Q: Which surface of the target, a GST C-terminal domain-containing protein from Cyanophyceae, does this 80-residue minibinder cover?

Target: MRNTHGCEPSNWQIIDSYLYAPAILTIVIQRFIVPSQGGKTDEDKVKNAVAPAKTAVEAIEALAVASPYLLGSQVTLADFFLIPIFIYLLQAPEFEEIVAQTPKLRAWWDKANQLASVKKVCA

Starting binder: SLYREIRRKVGEPFLRIIEAEGDEELLEELAEVWKALQKGNPDEVFKIVKKNAPDVDDEAVKFFTRFFLPPMIDFLEVLA

Here is the predicted structure of the unmutated complex.
Amino acid sequence: MRNTHGCEPSNWQIIDSYLYAPAILTIVIQRFIVPSQGGKTDEDKVKNAVAPAKTAVEAIEALAVASPYLLGSQVTLADFFLIPIFIYLLQAPEFEEIVAQTPKLRAWWDKANQLASVKKVCA
Amino acid sequence: SLYREIRRKVGEPFLRIIEAEGDEELLEELAEVWKALQKGNPDEVFKIVKKNAPDVDDEAVKFFTRFFLPPMIDFLEVLA
């Protein structure tokens, strides 16, 4: 219960929606989950989520090594957390604008999606 | 709700991919990271990740553990 009442807010509570919220909770939900359940995509919500998603992937791009994996020559947890986001986000038409300025992440994805583990689960 | 459904749909491939790697050290690191994330302790998360990736630049590990990983706790909670 230590992350509970009376604790000072941490930096991640301020930024906890950095990429996941605009990319997954808005764009992916609105483009794929809402229609799969009979609803209609909220185009304004999707439009407004592009800029924050783009900002988030560009922050990741600035720190990415992509040689060939996200943080270096070996896979880390960072790769495995980002892979599922890319799997869903790349299916949305907004993906191309979001990653327009992130060539290292594009190169990273070219290698990461070839991992035997990814192909085995996503084939 | 829609939010619970998306958490399961995104989290399930994540866990299956890590299990398919067959790397017990990665699974142990994930368990330690998840515990530290639940406590809201970014310094502990940094120590765990840095121990398992000592050659990665400290600033990259710091960004990953403080700004990237905490929003992803939803993956881990759905799978627990």

A: A largely helical, hydrophobic face around target Phe80 and Phe81. Binder helix 1 runs from target Ile33 past Tyr88 to Ser117, helix 2 covers target Leu77, and helix 4 spans target Tyr20 to Leu63. Every structure and outcome here is computed by a prediction model, with nothing measured in a lab.

Q: What does the substitution F14V do in binder helix 1?

A: Predicted affinity increases, and this design becomes the template, the best so far, on which further trials build. Val14 keeps the phenylalanine's contacts with target Phe80 and Phe81 and adds Pro84, so a compact branched side chain appears sufficient here.

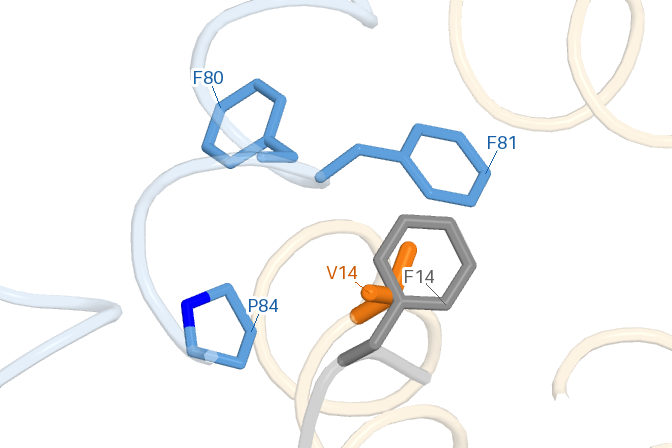
F14V beside target Phe80, Phe81 and Pro84, with the old side chain gray, the new one orange and target residues blue. Throughout, dashed lines are the polar contacts of just the one model drawn; the text counts only contacts that most of the models share.

Q: And I18V, a turn along?

A: Predicted affinity decreases sharply, so Ile18 stays. Valine still meets target Phe80, but binder Arg16 loses target Val121 and binder Ile17 loses target Ser117. Isoleucine's extra carbon may help seat the helix.

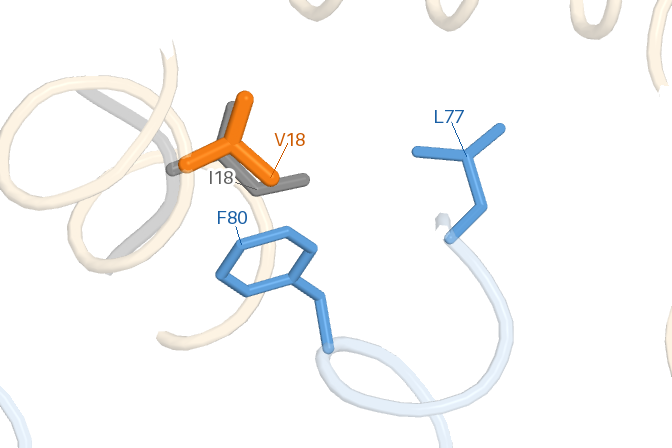
I18V with target Leu77 and Phe80.

Q: What about A60K with P71E, both in helix 4?

A: Predicted affinity holds about level, and neither is kept. Where the old residues only graze the surface, Lys60 hydrogen-bonds to the target backbone at Leu63, and Glu71 does so at Tyr18 and Tyr20. The cost of shedding water may offset these bonds.

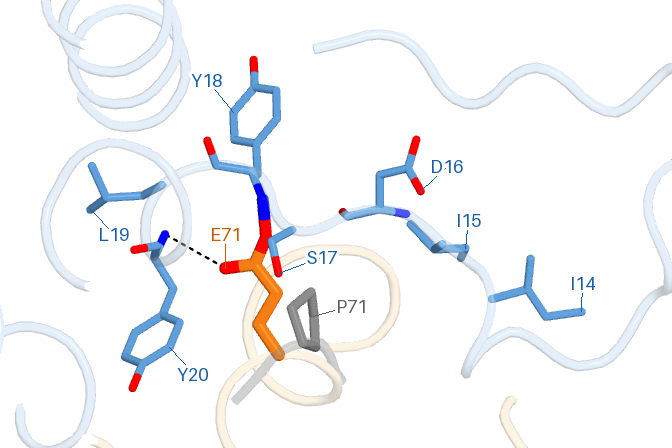
P71E near target Ser17, Tyr18 and Tyr20.

Q: How does G40L, in a loop, fare with F63N in helix 4?

A: There is a large decrease in predicted affinity, and the template stands. The variant cannot be placed reliably, so its contacts are unknown. In the template, Gly40 has no stable partner, while Phe63 lies against target Tyr18, Ala59, Ile60 and Leu63. Polar asparagine plausibly suits that greasy patch poorly, though its effect is not isolated.

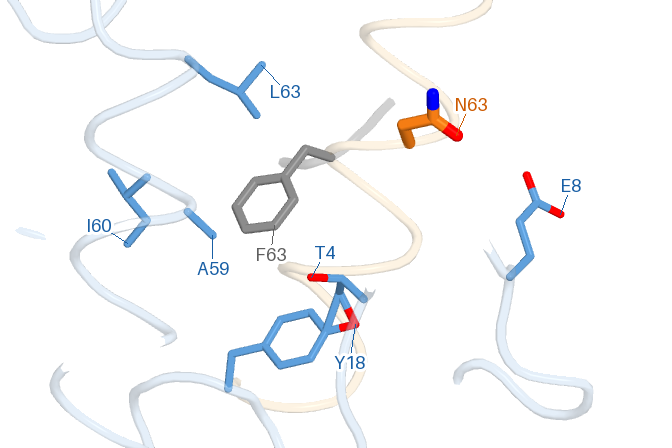
F63N, laid onto the earlier design's pose, with target Tyr18, Ala59, Ile60 and Leu63.

Q: What happens with K9R in helix 1 plus A60K?

A: Predicted affinity is essentially unchanged, and both are dropped. Arg9 preserves lysine's contact and backbone hydrogen bond with target Tyr88 and reaches target Ile33. Lys60 rests against target Val65 and Leu71, without evident net benefit.

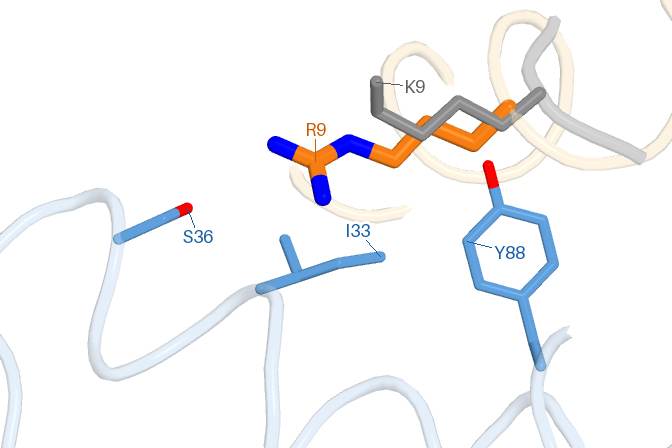
K9R with target Ile33, Ser36 and Tyr88.

Q: And P13I in helix 1 with P71E?

A: Predicted affinity increases, and both enter the template. Ile13 keeps proline's contact with target Pro84 and extends to Tyr88, while Glu71 settles against target Tyr20. Replacing prolines may also regularize the helices. P71E appeared earlier in a neutral pair, which hints at Ile13 without proving it.

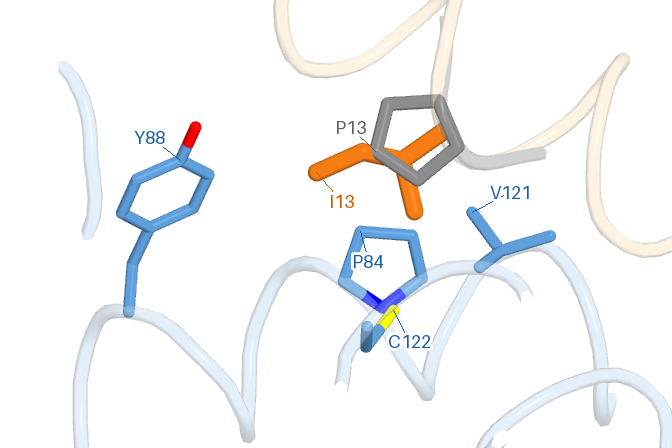
P13I with target Pro84, Tyr88 and Val121.

Q: What comes of R16E and A20R, further along helix 1?

A: Predicted affinity decreases greatly, so neither stays. Arg16 lies against target Val121, which Glu16 hardly reaches. Arg20 retains alanine's contact with target Ser117 but brings positive charge near target Lys120. Repulsion and looser packing could both contribute.

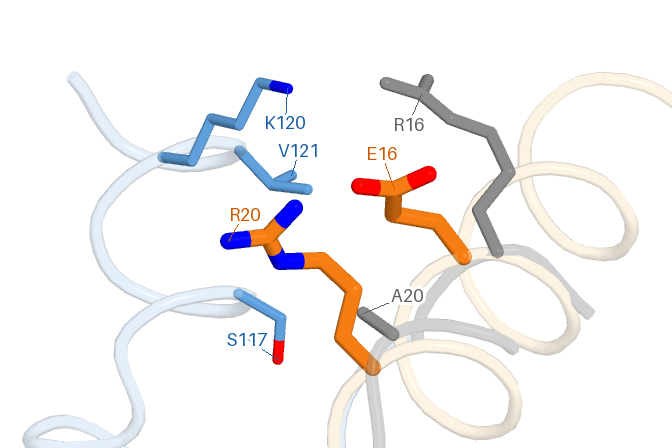
R16E and A20R with target Ser117, Lys120 and Val121.

Q: What about the reversal V14F, together with F75L in helix 4?

A: Predicted affinity barely moves, and the template keeps Val14 and Phe75. Phe14 touches target Phe80 and Phe81 but gives up Pro84, and neither residue at binder position 75 makes a steady contact. Valine's earlier advantage may depend on context or be masked by F75L.

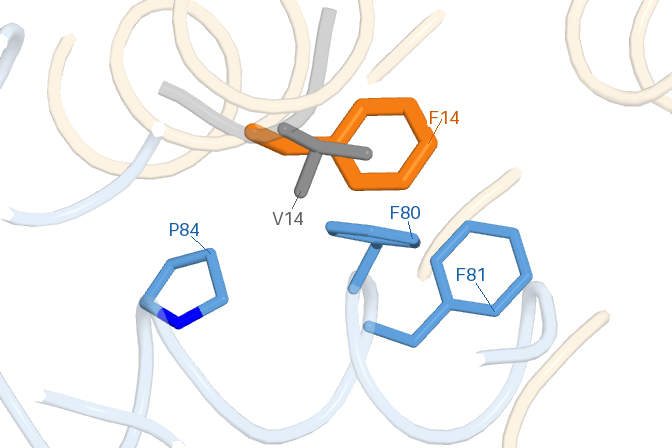
V14F with target Phe80, Phe81 and Pro84.

Q: And V14Y with I18D?

A: A steep decrease in predicted affinity rules the pair out, and no dependable pose emerges. Val14 and Ile18 both cover target Phe80 in the template. A bulky tyrosine and a charged aspartate probably fit that nonpolar spot badly.

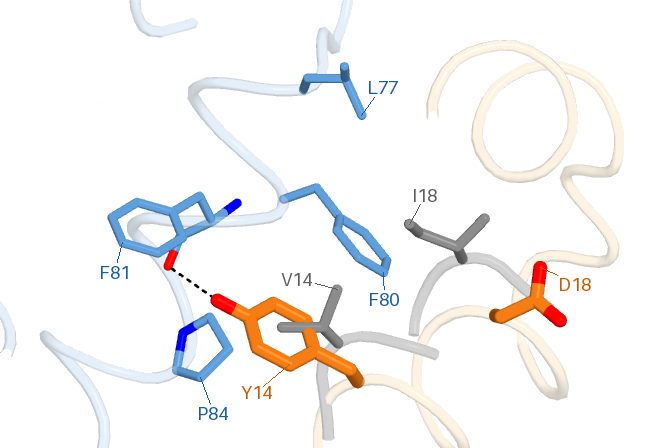
V14Y and I18D with target Leu77, Phe80, Phe81 and Pro84.

Q: How does R16F do with E29Y in helix 2?

A: Predicted affinity decreases sharply, and both are discarded. Phe16 spreads from target Val121 onto Ser117 and Lys120, and Tyr29 meets target Leu77 as glutamate does. However, binder Ile17 loses target Ser117, Val118 and Val121, suggesting that the new ring at 16 displaces its neighbor.

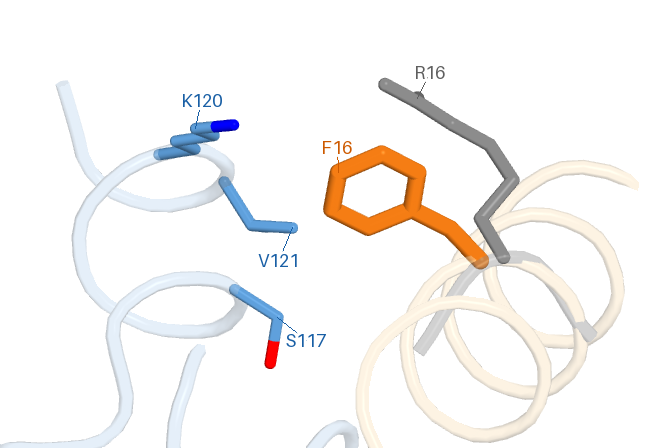
R16F with target Ser117, Lys120 and Val121.

Q: What does W34M in helix 2 do alongside A60K?

A: The pair increases predicted affinity and joins the template. Neither tryptophan nor methionine at 34 steadily touches the target, and Lys60, like alanine, only brushes it. Elsewhere, binder Ile6 gains target Val28, and binder Val10 trades target Tyr20 for Ile24 and Pro84. The binder may reseat, but the substituted residues' contacts do not explain the gain.

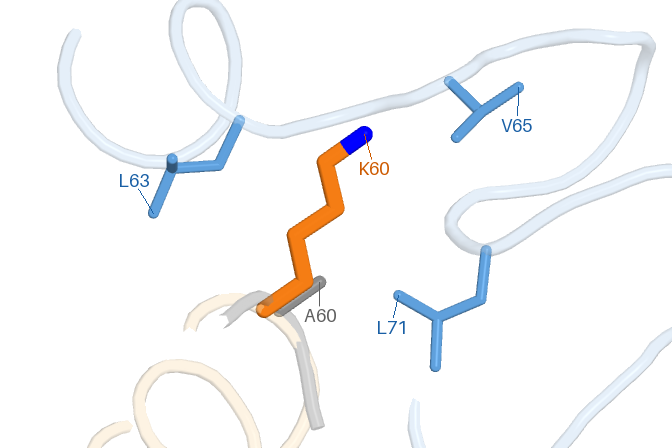
A60K with target Leu63, Val65 and Leu71.

Q: And A20E with L26D in helix 2?

A: Predicted affinity stays about the same, and the template is unchanged. Glu20 adds a salt bridge to target Lys120, while Asp26 replaces leucine against target Phe80. A favorable charge pair may be cancelling a poorer match to the aromatic ring.

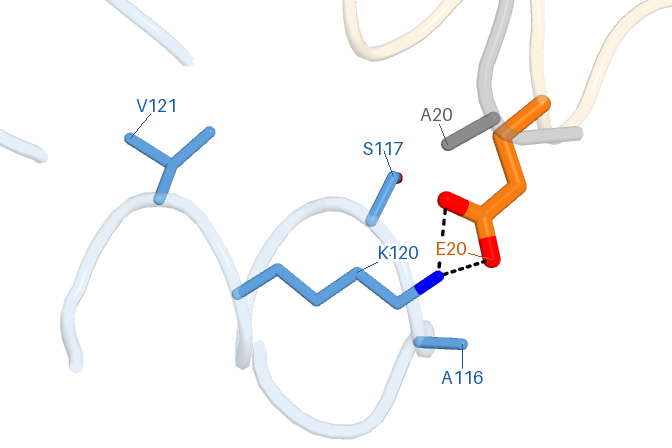
A20E with target Ala116, Ser117 and Lys120.

Q: What about L37M in helix 2 and F64Y in helix 4?

A: Predicted affinity decreases by a wide margin, so neither is carried forward. Binder position 37 has no steady contact either way. Phe64 nestles among target Ile60, Leu70, Leu71 and Ala78, whereas Tyr64 keeps only Ala78, hydrogen-bonding to its backbone. The hydroxyl may pull the ring out of its hydrophobic seat.

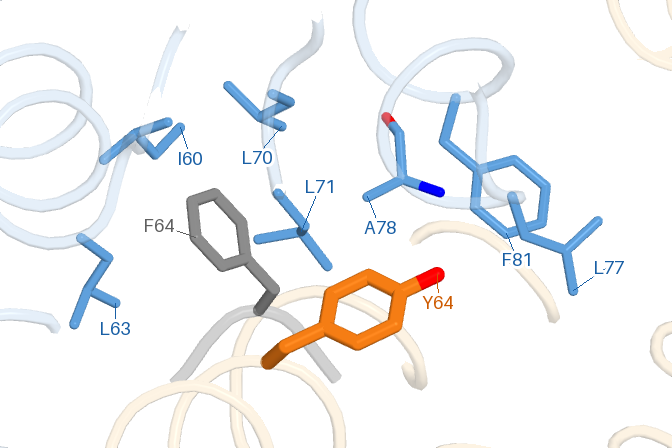
F64Y with target Ile60, Leu70, Leu71 and Ala78.

Q: How do K9W and G40H fare?

A: Predicted affinity decreases, and the template stands. Trp9 leans on target Tyr88, which lysine only skims, and His40 finds no lasting partner. Binder Ile6 loses target Ile24 and Val28, so the start of helix 1 may be disturbed.

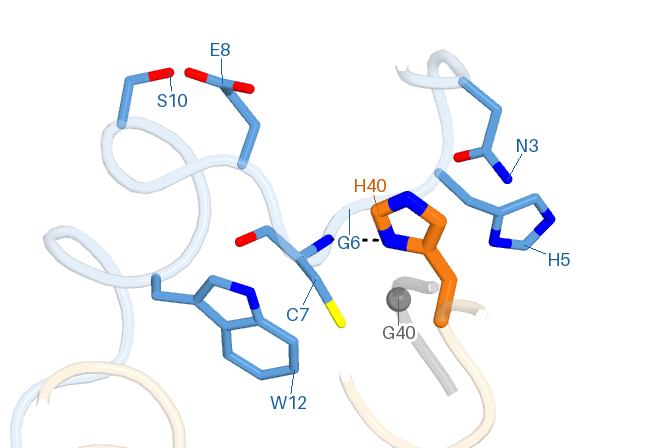
G40H with target His5, Glu8 and Trp12.

Q: And the helix 4 neighbors E71K and M72Y?

A: They decrease predicted affinity and are left out. Glu71 lies along target Tyr20, Phe81 and Ile85, but Lys71 turns to target Tyr18. Tyr72 keeps methionine's contact with target Phe81, bonds to its backbone and reaches Ile85, apparently without making up the loss.

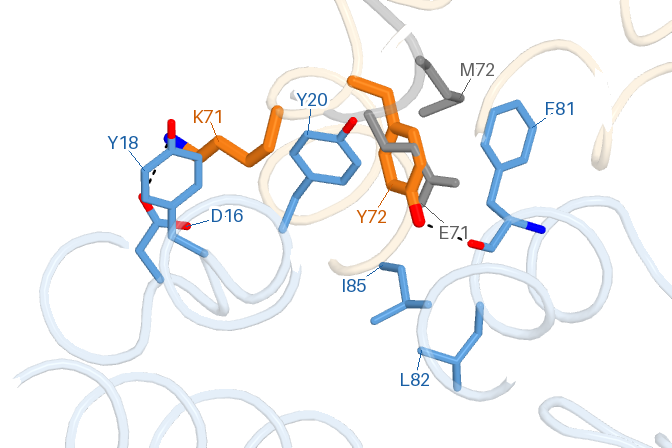
E71K and M72Y, with the old binder laid onto the new pose, near target Tyr18, Tyr20, Phe81 and Ile85.

Q: What does V14Y do with P42L in helix 3?

A: Predicted affinity decreases heavily, and neither is retained. Tyr14 meets target Phe80 and Phe81 but lacks valine's contact with Pro84, while binder position 42 has no steady partner before or after. Both Tyr14 trials fare badly, which casts suspicion on tyrosine, though each includes another substitution.

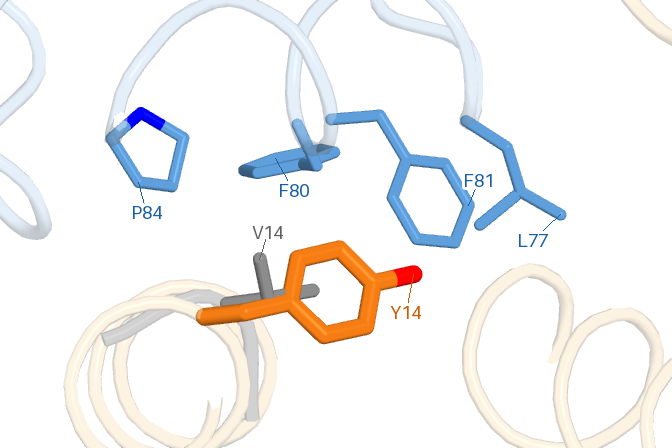
V14Y with target Phe80, Phe81 and Pro84.

Q: What about I17L in helix 1 with P70I in helix 4?

A: Predicted affinity decreases, leaving the template as it is. Leu17 keeps isoleucine's partners and adds target Ile83 and Pro84, and binder position 70 remains peripheral. Binder Leu2, Ile6 and Val10 all lose contacts, so extra local packing may come at a cost further along the helix.

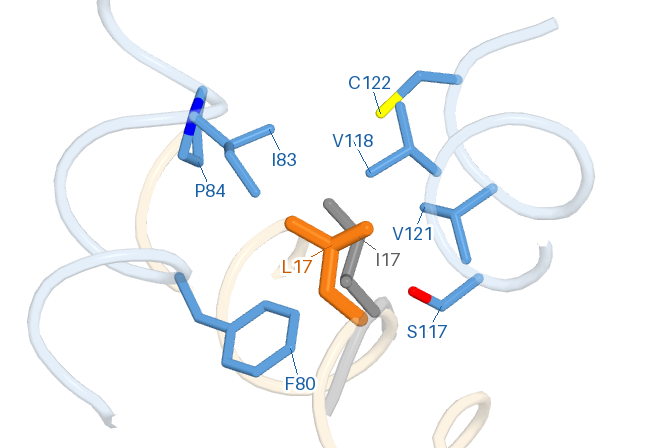
I17L with target Phe80, Ile83, Pro84 and Val121.

Q: And L2P with R7K, early in helix 1?

A: Predicted affinity increases, and both are adopted. Pro2 keeps leucine's contacts with target Ile33 and Gln37 and adds Ile29 and Val34. Lys7 gives up arginine's contact with target Leu25 and only grazes Tyr20. Proline is generally well tolerated at a helix start, but either substitution could be responsible.

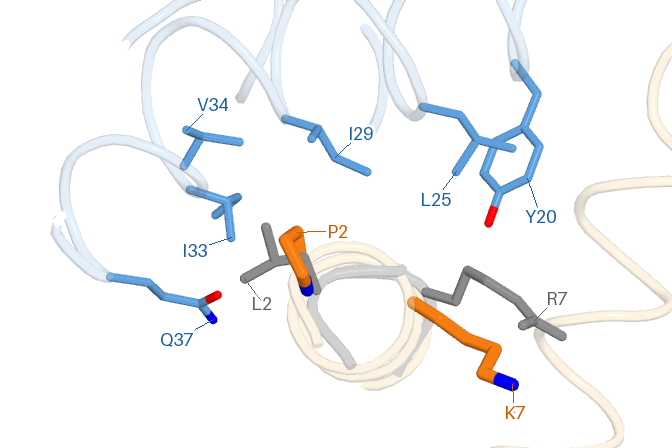
L2P and R7K with target Tyr20, Leu25, Ile29, Ile33, Val34 and Gln37.

Q: Which design is best overall?

A: The one carrying L2P, R7K, P13I, F14V, W34M, A60K and P71E. Its predicted affinity is far above that of the starting design, and its interface is modelled with confidence.

Final binder: SPYREIKRKVGEIVLRIIEAEGDEELLEELAEVMKALQKGNPDEVFKIVKKNAPDVDDEKVKFFTRFFLPEMIDFLEVLA

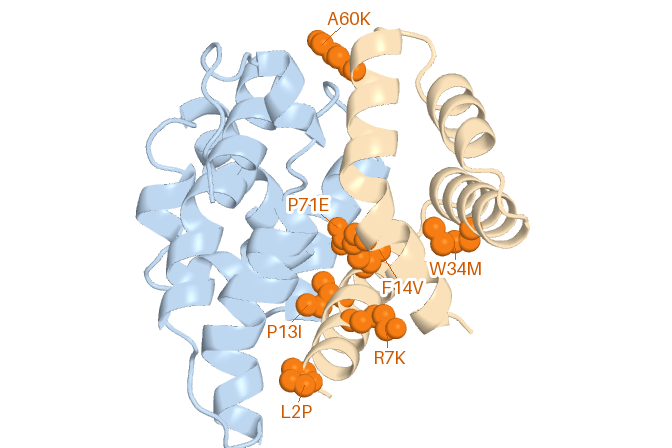
The final complex, with the target pale blue, the binder pale orange and side chains that differ from the start as orange spheres.

Q: What does this target want from a binder?

A: The predictions favor a ridge of compact nonpolar side chains on helix 1. Binder Pro2 and Ile6 cover target Ile29 and Ile33; binder Val10, Ile13 and Val14 surround target Pro84; and binder Ile17 and Ile18 meet target Phe80. On helix 4, they favor phenylalanines at 63, 64, 67 and 68 over the patch around target Ile60 and Ala78. Polar residues suit the rim, where binder Glu21 hydrogen-bonds to target Ser117, binder Arg16 rests on target Val121, and binder Glu71 lies against target Tyr20.

They disfavor shortening binder Ile18. Less certainly, since these substitutions come in pairs, they disfavor tyrosine at 14 or 64, small polar residues at 18 or 63, replacing Arg16, and positive charge beside target Lys120. New hydrogen bonds or salt bridges do not reliably raise predicted affinity, so preserving the existing packing comes first.